# Nanobody variants against ribosomal protein uL23

The target was large ribosomal subunit protein uL23 from Desulforapulum autotrophicum.

Target sequence: MREYDIIRRPINTEKTNLQKETDNQITFEVARDANRVDIKNAIEKIFNTRVQAVKTMQVKGKVKQRGRIVGKRRNWKKAIVKLMPGQRIDFFEGV

Starting nanobody: EVQLVESGGGLVQPGGSLTLSCAASGFTVSTSLMAWYRQAPGKKRELVAYIRFTGYKKYMDSVKGRFTISRDNAKNSVYLQMNSLRAEDTAVYYCAKDLGYGADPDDPDNYYWGQGTLVTVSS

Co-folded model of the target and the binder:
Amino acid sequence: MREYDIIRRPINTEKTNLQKETDNQITFEVARDANRVDIKNAIEKIFNTRVQAVKTMQVKGKVKQRGRIVGKRRNWKKAIVKLMPGQRIDFFEGV
Amino acid sequence: EVQLVESGGGLVQPGGSLTLSCAASGFTVSTSLMAWYRQAPGKKRELVAYIRFTGYKKYMDSVKGRFTISRDNAKNSVYLQMNSLRAEDTAVYYCAKDLGYGADPDDPDNYYWGQGTLVTVSS
């Protein structure tokens, strides 16, 4: 249950898609208080896979405007997750 | 452009059921934090339920066991099944999509909003 709240969203950019294709690395936003072990265990449980390594970094939160409303966003944590050879993660993407 | 279109609201008797629908476009529901909020007249907009991309769901205490949030990734849609409706559930219900990385699911300023659909529970 906690594990499903640690992994917040996948990060899909040109860079992260290349890392996935060439290095079997998948990038997520994660809970700010999660450590590398928490993240590894969560990914393995949620996606039924094996994780080789996790790197984490803090990203400065940006102010986002939607019309006249200014959304306050916190600093957030990014995790780059390298899967064991032969492992992959398929998301439940909209068909 | 992010668009959220709610439907399914209406007048229902206490103890009745409704299913709210939210059709989304301009983004992918399956990789987003999606939420339902509600606002009764003269009250602040309050979180009802959310669903994370992992399928993790959270509900406000007063609706637990009565409401179910769900999604259909193929239709890019989110639903709120409301059972055992009570007069205090009367409100305009809003579908919401988070603003992105670092967004707080409990902060109404961290969402894109739909137009809302009215639910009236009255005998």

Every structure and binding outcome here was predicted by computer, and none was measured in the laboratory.

## Trial 1: Thr31Ile + Arg52Lys + Asp98Asn + Ala103Tyr

With these four mutations, we saw looser predicted binding than for the starting design, which remained the incumbent. Binder Arg52 and Asp98 had formed salt bridges with target Asp5 and Arg9, respectively, while binder Thr31 rested on target Pro10. The variant could not be placed reliably. Removing the charge of Asp98 was a plausible cost, though no mutation could be singled out.

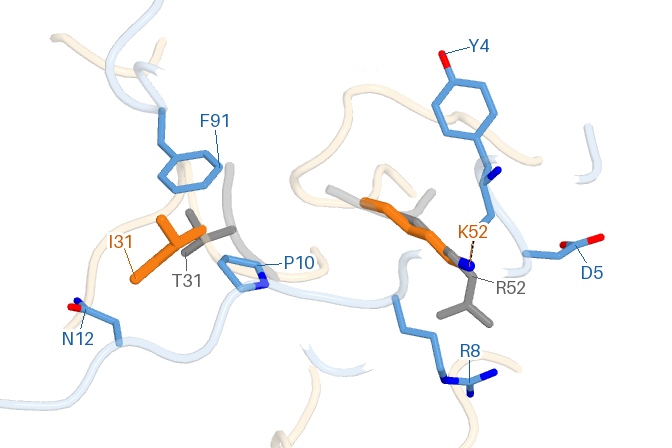
Arg52Lys and Thr31Ile near target Asp5, Arg8 and Pro10, with old side chains gray, new ones orange and target residues blue. Each close-up shows one of several predicted models, with close polar atoms joined by dashes; a bond that most other predictions lack is treated as absent in the text.

## Trial 2: Leu33Val + Tyr112Trp

For Leu33Val + Tyr112Trp, the prediction was weaker binding than the incumbent's. Binder Leu33 had grazed target Arg9, and binder Tyr112 had lain against target Arg66. No trustworthy pose emerged to show whether the shorter valine or the bulkier tryptophan mattered more.

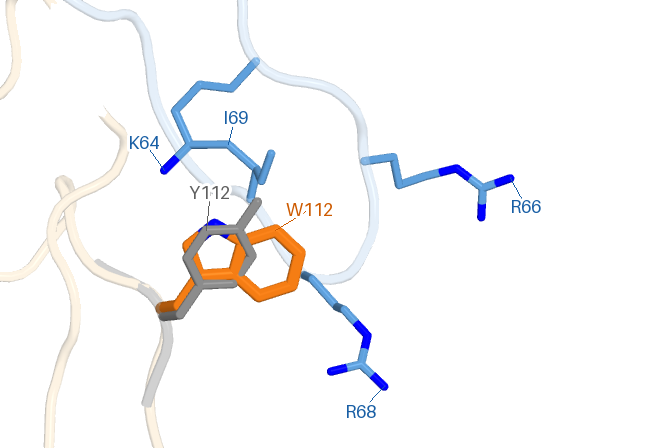
Tyr112Trp near target Lys64, Arg66 and Arg68.

## Trial 3: Thr31Ile

In the model, Thr31Ile alone left binding about the same, and it was not kept. Threonine's packing against target Pro10 gave way to light contacts with target Arg9, Pro10 and Phe92. This suggested that the loss in the first trial involved the other mutations.

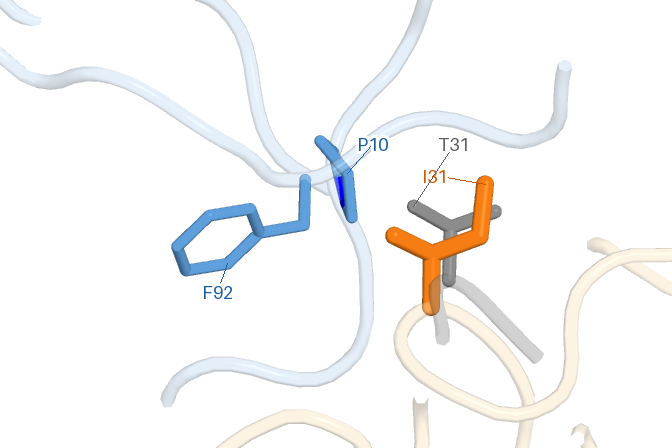
Thr31Ile beside target Pro10 and Phe92.

## Trial 4: Tyr101Trp

Incorporating Tyr101Trp reduced predicted affinity. In the binder's CDR3 loop, the tyrosine had nestled against target Arg9, Ile11, Glu29 and Trp76, its backbone hydrogen bonding to target Arg73. The variant found no convincing placement, perhaps because the larger ring did not fit.

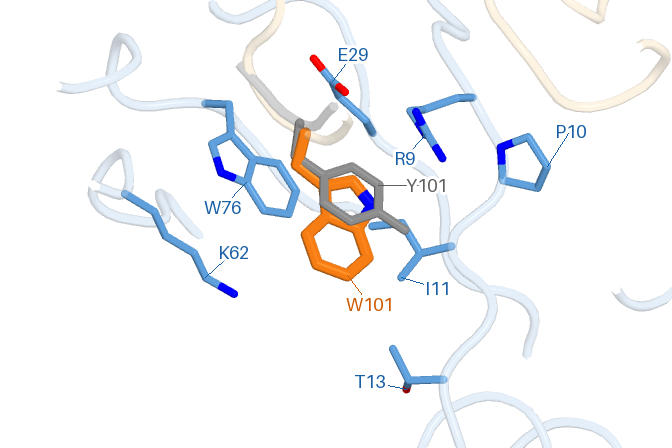
Tyr101Trp among target Arg9, Ile11, Glu29 and Trp76.

## Trial 5: Tyr101Pro + Asn110Asp

When Tyr101Pro + Asn110Asp went in, we saw tighter predicted binding, and this became the incumbent. Binder Pro101 still met target Arg9, Ile11 and Trp76 and kept the backbone bond to target Arg73. Binder residue 110 lost its hydrogen bond to the backbone of target Lys72, and binder Tyr111 and Tyr112 let go of target Arg66.

These contacts did not explain the gain. Proline may have stiffened the loop, or aspartate may have suited the positively charged surroundings.

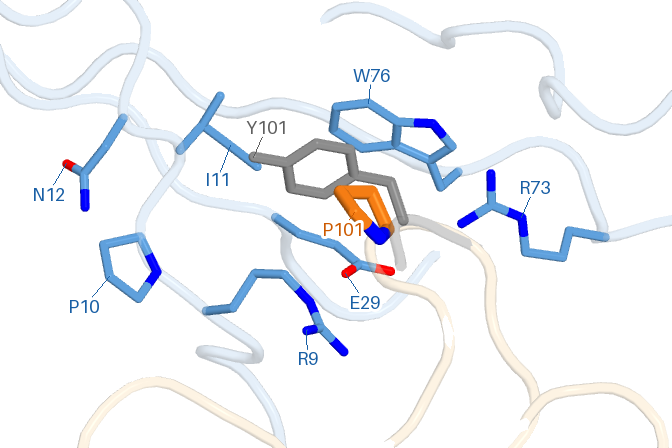
Tyr101Pro among target Arg9, Ile11, Arg73 and Trp76.

## Trial 6: Arg52Tyr + Thr54Leu + Tyr56Phe + Gly102Tyr

For this set, the computed verdict was far weaker binding than the incumbent's, with no dependable pose. The mutations removed the charge that paired binder Arg52 with target Asp5, and the Thr54 hydroxyl that bonded to the backbone of target Tyr4. Binder Gly102, whose backbone had bonded to target Glu29, also acquired a bulky ring. Any of these could have contributed.

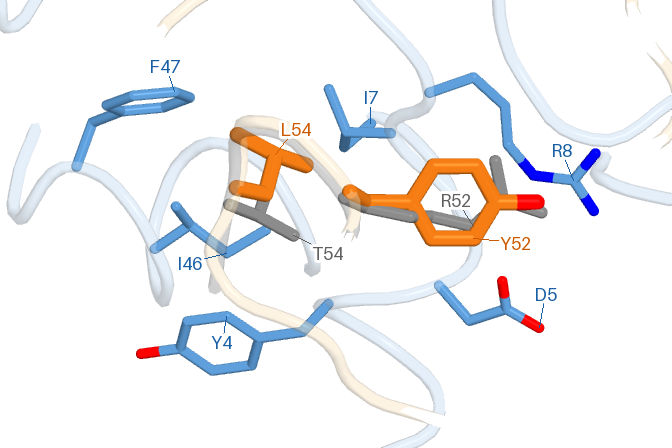
Thr54Leu and Arg52Tyr, overlaid on the earlier design's pose, near target Tyr4, Asp5, Ile7 and Arg8.

## Trial 7: Tyr56Arg + Gly100Thr

As modelled, Tyr56Arg + Gly100Thr left the nanobody worse at binding. Its Tyr56 had leaned on target Tyr4 and Asp5, and its Gly100 had brushed target Arg9 and Arg73. The new arrangement was uncertain, so lost aromatic packing and a crowded loop both remained possible causes.

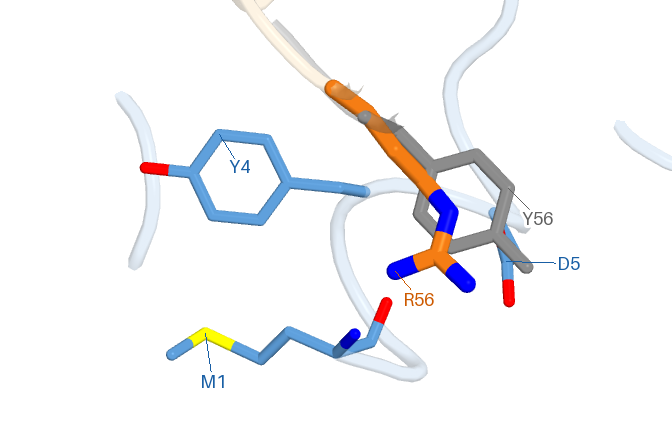
Tyr56Arg near target Met1, Tyr4 and Asp5.

## Trial 8: Tyr56His

Introducing Tyr56His did not appreciably alter predicted affinity, so the incumbent stayed. Histidine kept the packing on target Tyr4 but not Asp5. Binder Arg52 also lost its packing on target Arg8, and binder Thr54 its hydrogen bond. A smaller aromatic ring apparently sufficed despite these losses.

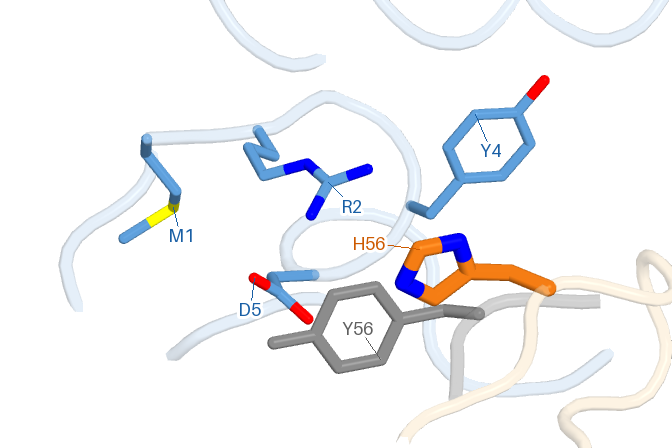
Tyr56His beside target Tyr4 and Asp5.

## Trial 9: Arg52Phe + Pro101Tyr

With Arg52Phe + Pro101Tyr, we saw looser predicted binding and no reliable placement. Phenylalanine could not replace the salt bridge to target Asp5, and restoring tyrosine gave up any rigidity that proline had supplied. The two effects could not be separated.

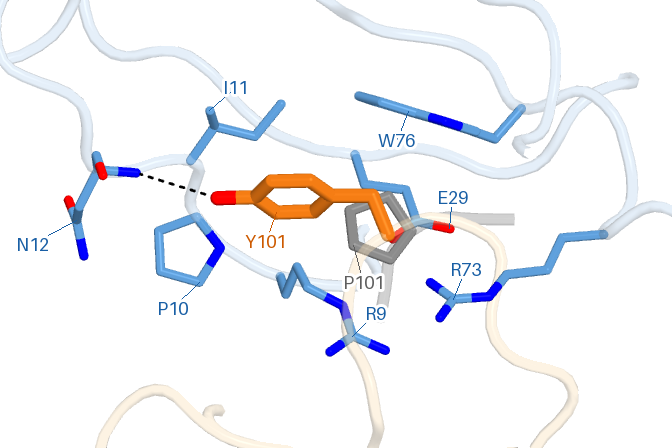
Pro101Tyr among target Arg9, Ile11, Glu29 and Trp76.

## Trial 10: Phe53Trp

For Phe53Trp, the prediction was far weaker binding than the incumbent's. In the binder's CDR2 loop, Phe53 had sat among target Ile7, Arg8, Arg9, Pro10, Phe28, Phe47 and Phe91. Tryptophan yielded no credible pose, suggesting that this largely hydrophobic pocket had little room for a bigger ring.

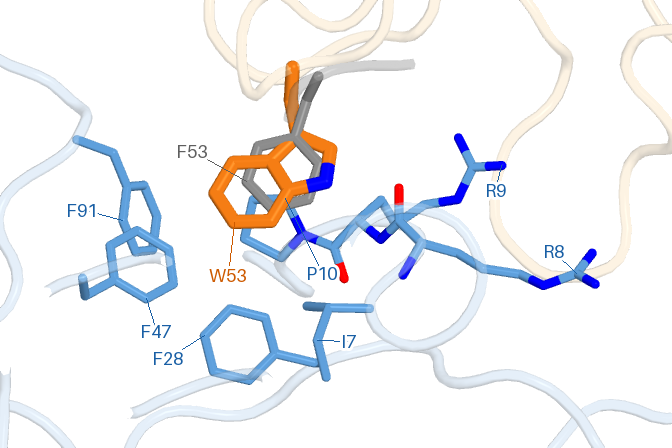
Phe53Trp among target Ile7, Pro10, Phe28, Phe47 and Phe91.

## Trial 11: Thr28Asp + Asp98Tyr

In the model, Thr28Asp + Asp98Tyr made the nanobody much worse at binding, and its position was unresolved. Tyrosine removed the salt bridge to target Arg9, while binder Asp28 may have been repelled by target Glu93, which threonine had skimmed. As in the first trial, the loss of Asp98 was suspect but not isolated.

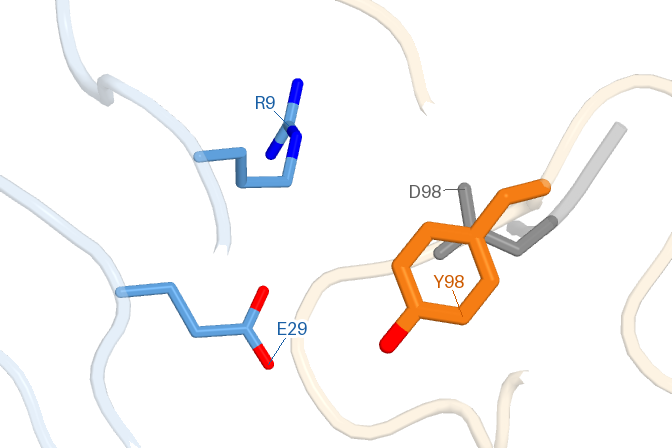
Asp98Tyr near target Arg9 and Glu29.

## Trial 12: Ser30Asp

Incorporating Ser30Asp left predicted affinity essentially unchanged, and it was not retained. A glancing contact with target Glu93 became one with target Phe92. Elsewhere, binder Asp109 gained a salt bridge to target Arg66, without evident net benefit.

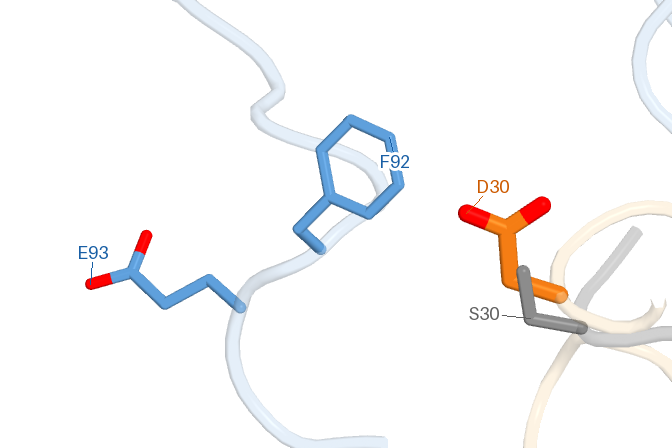
Ser30Asp beside target Phe92 and Glu93.

## Trial 13: Phe53Glu

When Phe53Glu went in, we saw looser predicted binding. Glutamate formed a salt bridge with target Arg9 and still touched Pro10, but lost the pocket's aromatic residues. The nanobody shifted, breaking the bridge from its Arg52 to target Asp5 and the hydrogen bond from its Thr54 to target Tyr4. A new charge pair seemed a poor trade for hydrophobic burial.

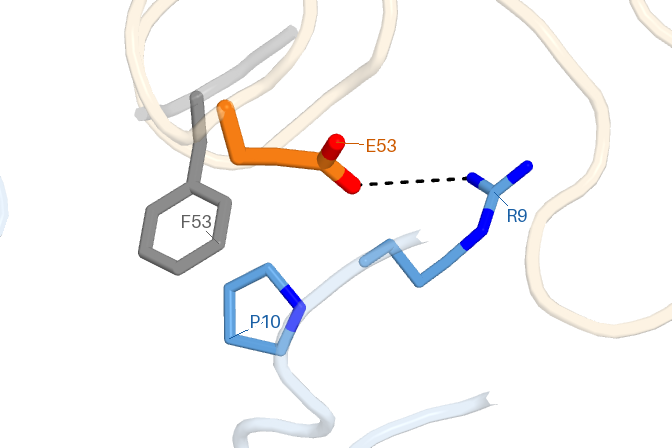
Phe53Glu near target Arg9 and Pro10, with the old binder overlaid on the new pose.

## Trial 14: Gly100Val

For Gly100Val, computed binding weakened relative to the incumbent. Valine packed against target Arg73, its backbone bonded to target Arg9, and binder Asp107 and Asp109 gained salt bridges. Binder Leu99, however, lost its backbone bond to target Arg73. Glycine's conformational freedom may have been worth more than the added contacts.

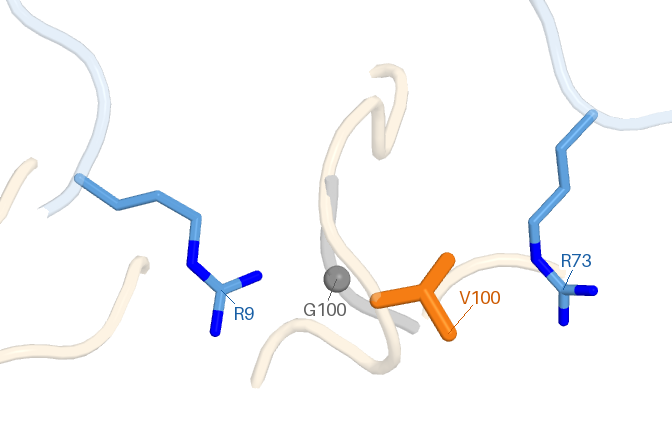
Gly100Val near target Arg9 and Arg73.

## Trial 15: Leu33Gln + Tyr56Arg

As modelled, Leu33Gln + Tyr56Arg produced a poorer binder with no settled pose. It lost the ring that had rested on target Tyr4 and Asp5, and a polar side chain replaced the leucine near target Arg9. Tyr56Arg again accompanied a loss, but again with a partner.

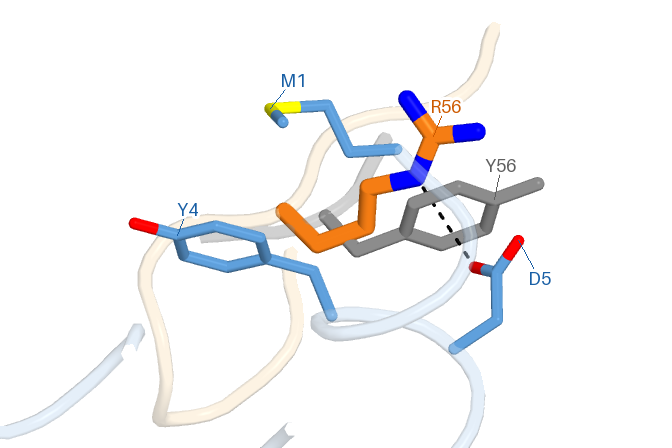
Tyr56Arg beside target Met1, Tyr4 and Asp5.

## Trial 16: Pro101Trp + Gly102Glu

Introducing Pro101Trp + Gly102Glu sharply reduced predicted affinity and left the pose uncertain. Tryptophan may have crowded target Arg9, Ile11 and Trp76, consistent with the fourth trial. Glutamate may also have repelled target Glu29, the hydrogen-bond partner of the glycine backbone.

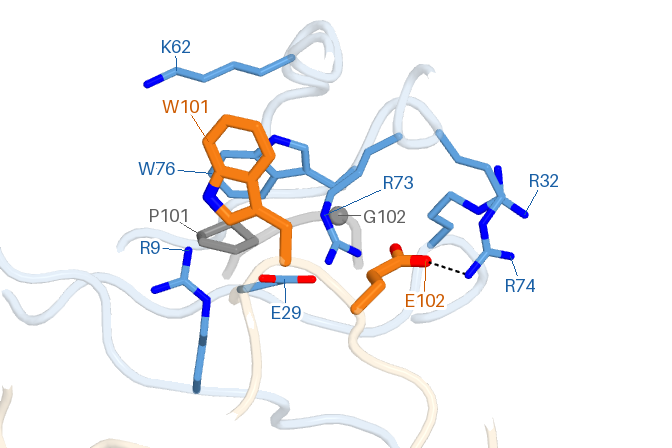
Pro101Trp and Gly102Glu near target Arg9, Glu29, Arg73 and Trp76.

## Trial 17: Thr28Ile

With Thr28Ile, we saw tighter predicted binding, and the variant became the incumbent. In the binder's CDR1 loop, threonine had only grazed target Glu93, and isoleucine made no consistent target contact. The contacts offered no explanation for the improvement.

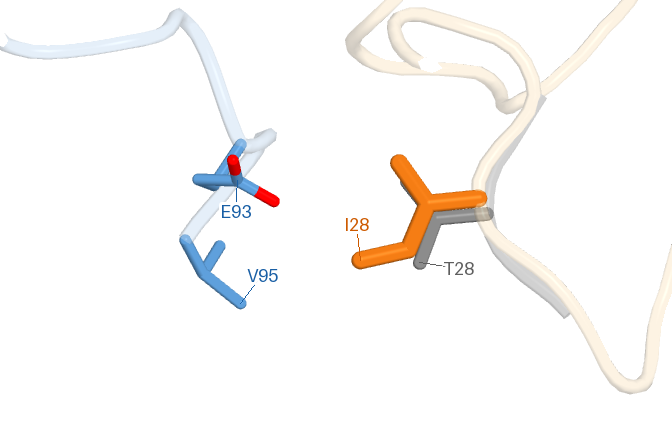
Thr28Ile with target Glu93 and Val95.

## Trial 18: Ser30Asp + Thr31Asp

For Ser30Asp + Thr31Asp, the prediction was weaker binding than the incumbent's. Binder Asp31 only brushed target Arg9 and Pro10, and binder Thr54 lost its packing on target Ile7. Since Ser30Asp had been neutral on the previous incumbent, a charge beside nonpolar target Pro10 was the likelier cause.

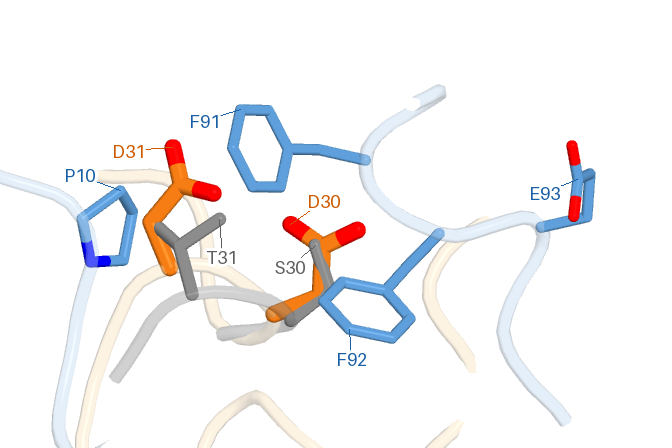
Thr31Asp and Ser30Asp near target Pro10, Phe91, Phe92 and Glu93.

## Trial 19: Ile28Ser + Thr31Ile + Leu99Arg + Asp106Tyr

In the model, these four mutations left the nanobody better at binding, and all were kept. Binder Ser28 packed against target Glu93 and hydrogen bonded to the backbone of target Gly94, while binder Ile31 met target Pro10 and Phe91. Binder Arg99 traded leucine's packing on target Arg73 for a backbone hydrogen bond, and binder Asp110 gained a salt bridge to target Lys64. Binder Tyr106 made no lasting contact. No single mutation could take the credit, and Thr31Ile alone had earlier been neutral.

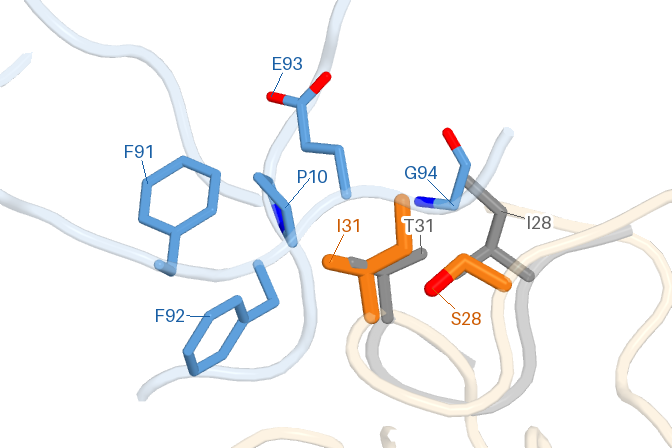
Thr31Ile and Ile28Ser near target Pro10, Phe91, Glu93 and Gly94.

## The resulting design and what the predictions favored

The best design came from trial 19 and carried Thr28Ser + Thr31Ile + Leu99Arg + Tyr101Pro + Asp106Tyr + Asn110Asp. Its predicted binding was far better than the start's, with moderate confidence in the modelled interface.

Final nanobody: EVQLVESGGGLVQPGGSLTLSCAASGFSVSISLMAWYRQAPGKKRELVAYIRFTGYKKYMDSVKGRFTISRDNAKNSVYLQMNSLRAEDTAVYYCAKDRGPGADPYDPDDYYWGQGTLVTVSS

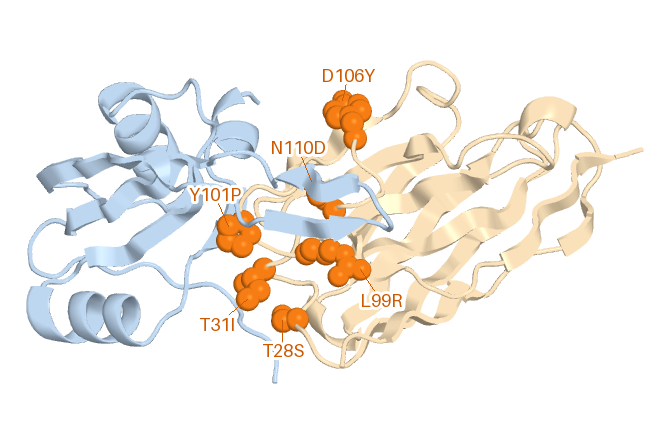
The final complex, with the target pale blue, the binder pale orange and side chains that differ from the start as orange spheres.

The predictions favored phenylalanine at binder position 53, in the pocket lined by target Ile7, Pro10, Phe28 and Phe47. Nearby, they favored binder Arg52 paired with target Asp5, binder Thr54 bonded to the backbone of target Tyr4, and an aromatic ring at binder position 56. In CDR3, they favored Asp98 facing target Arg9, followed by compact Gly100, Pro101 and Gly102. Support for Arg52, Thr54, Asp98, Pro101 and Gly102 came only from contacts and combined mutations.

At the edges, the best model set binder Ser28 and Ser30 against the target's backbone and binder Ile31 on target Pro10 and Phe91. It also paired CDR3 aspartates with target Lys64, Arg66 and Arg74, although extra salt bridges did not always help. The predictions argued against tryptophan at binder positions 53 and 101, glutamate at 53, valine at 100 and, probably, aspartate at 31.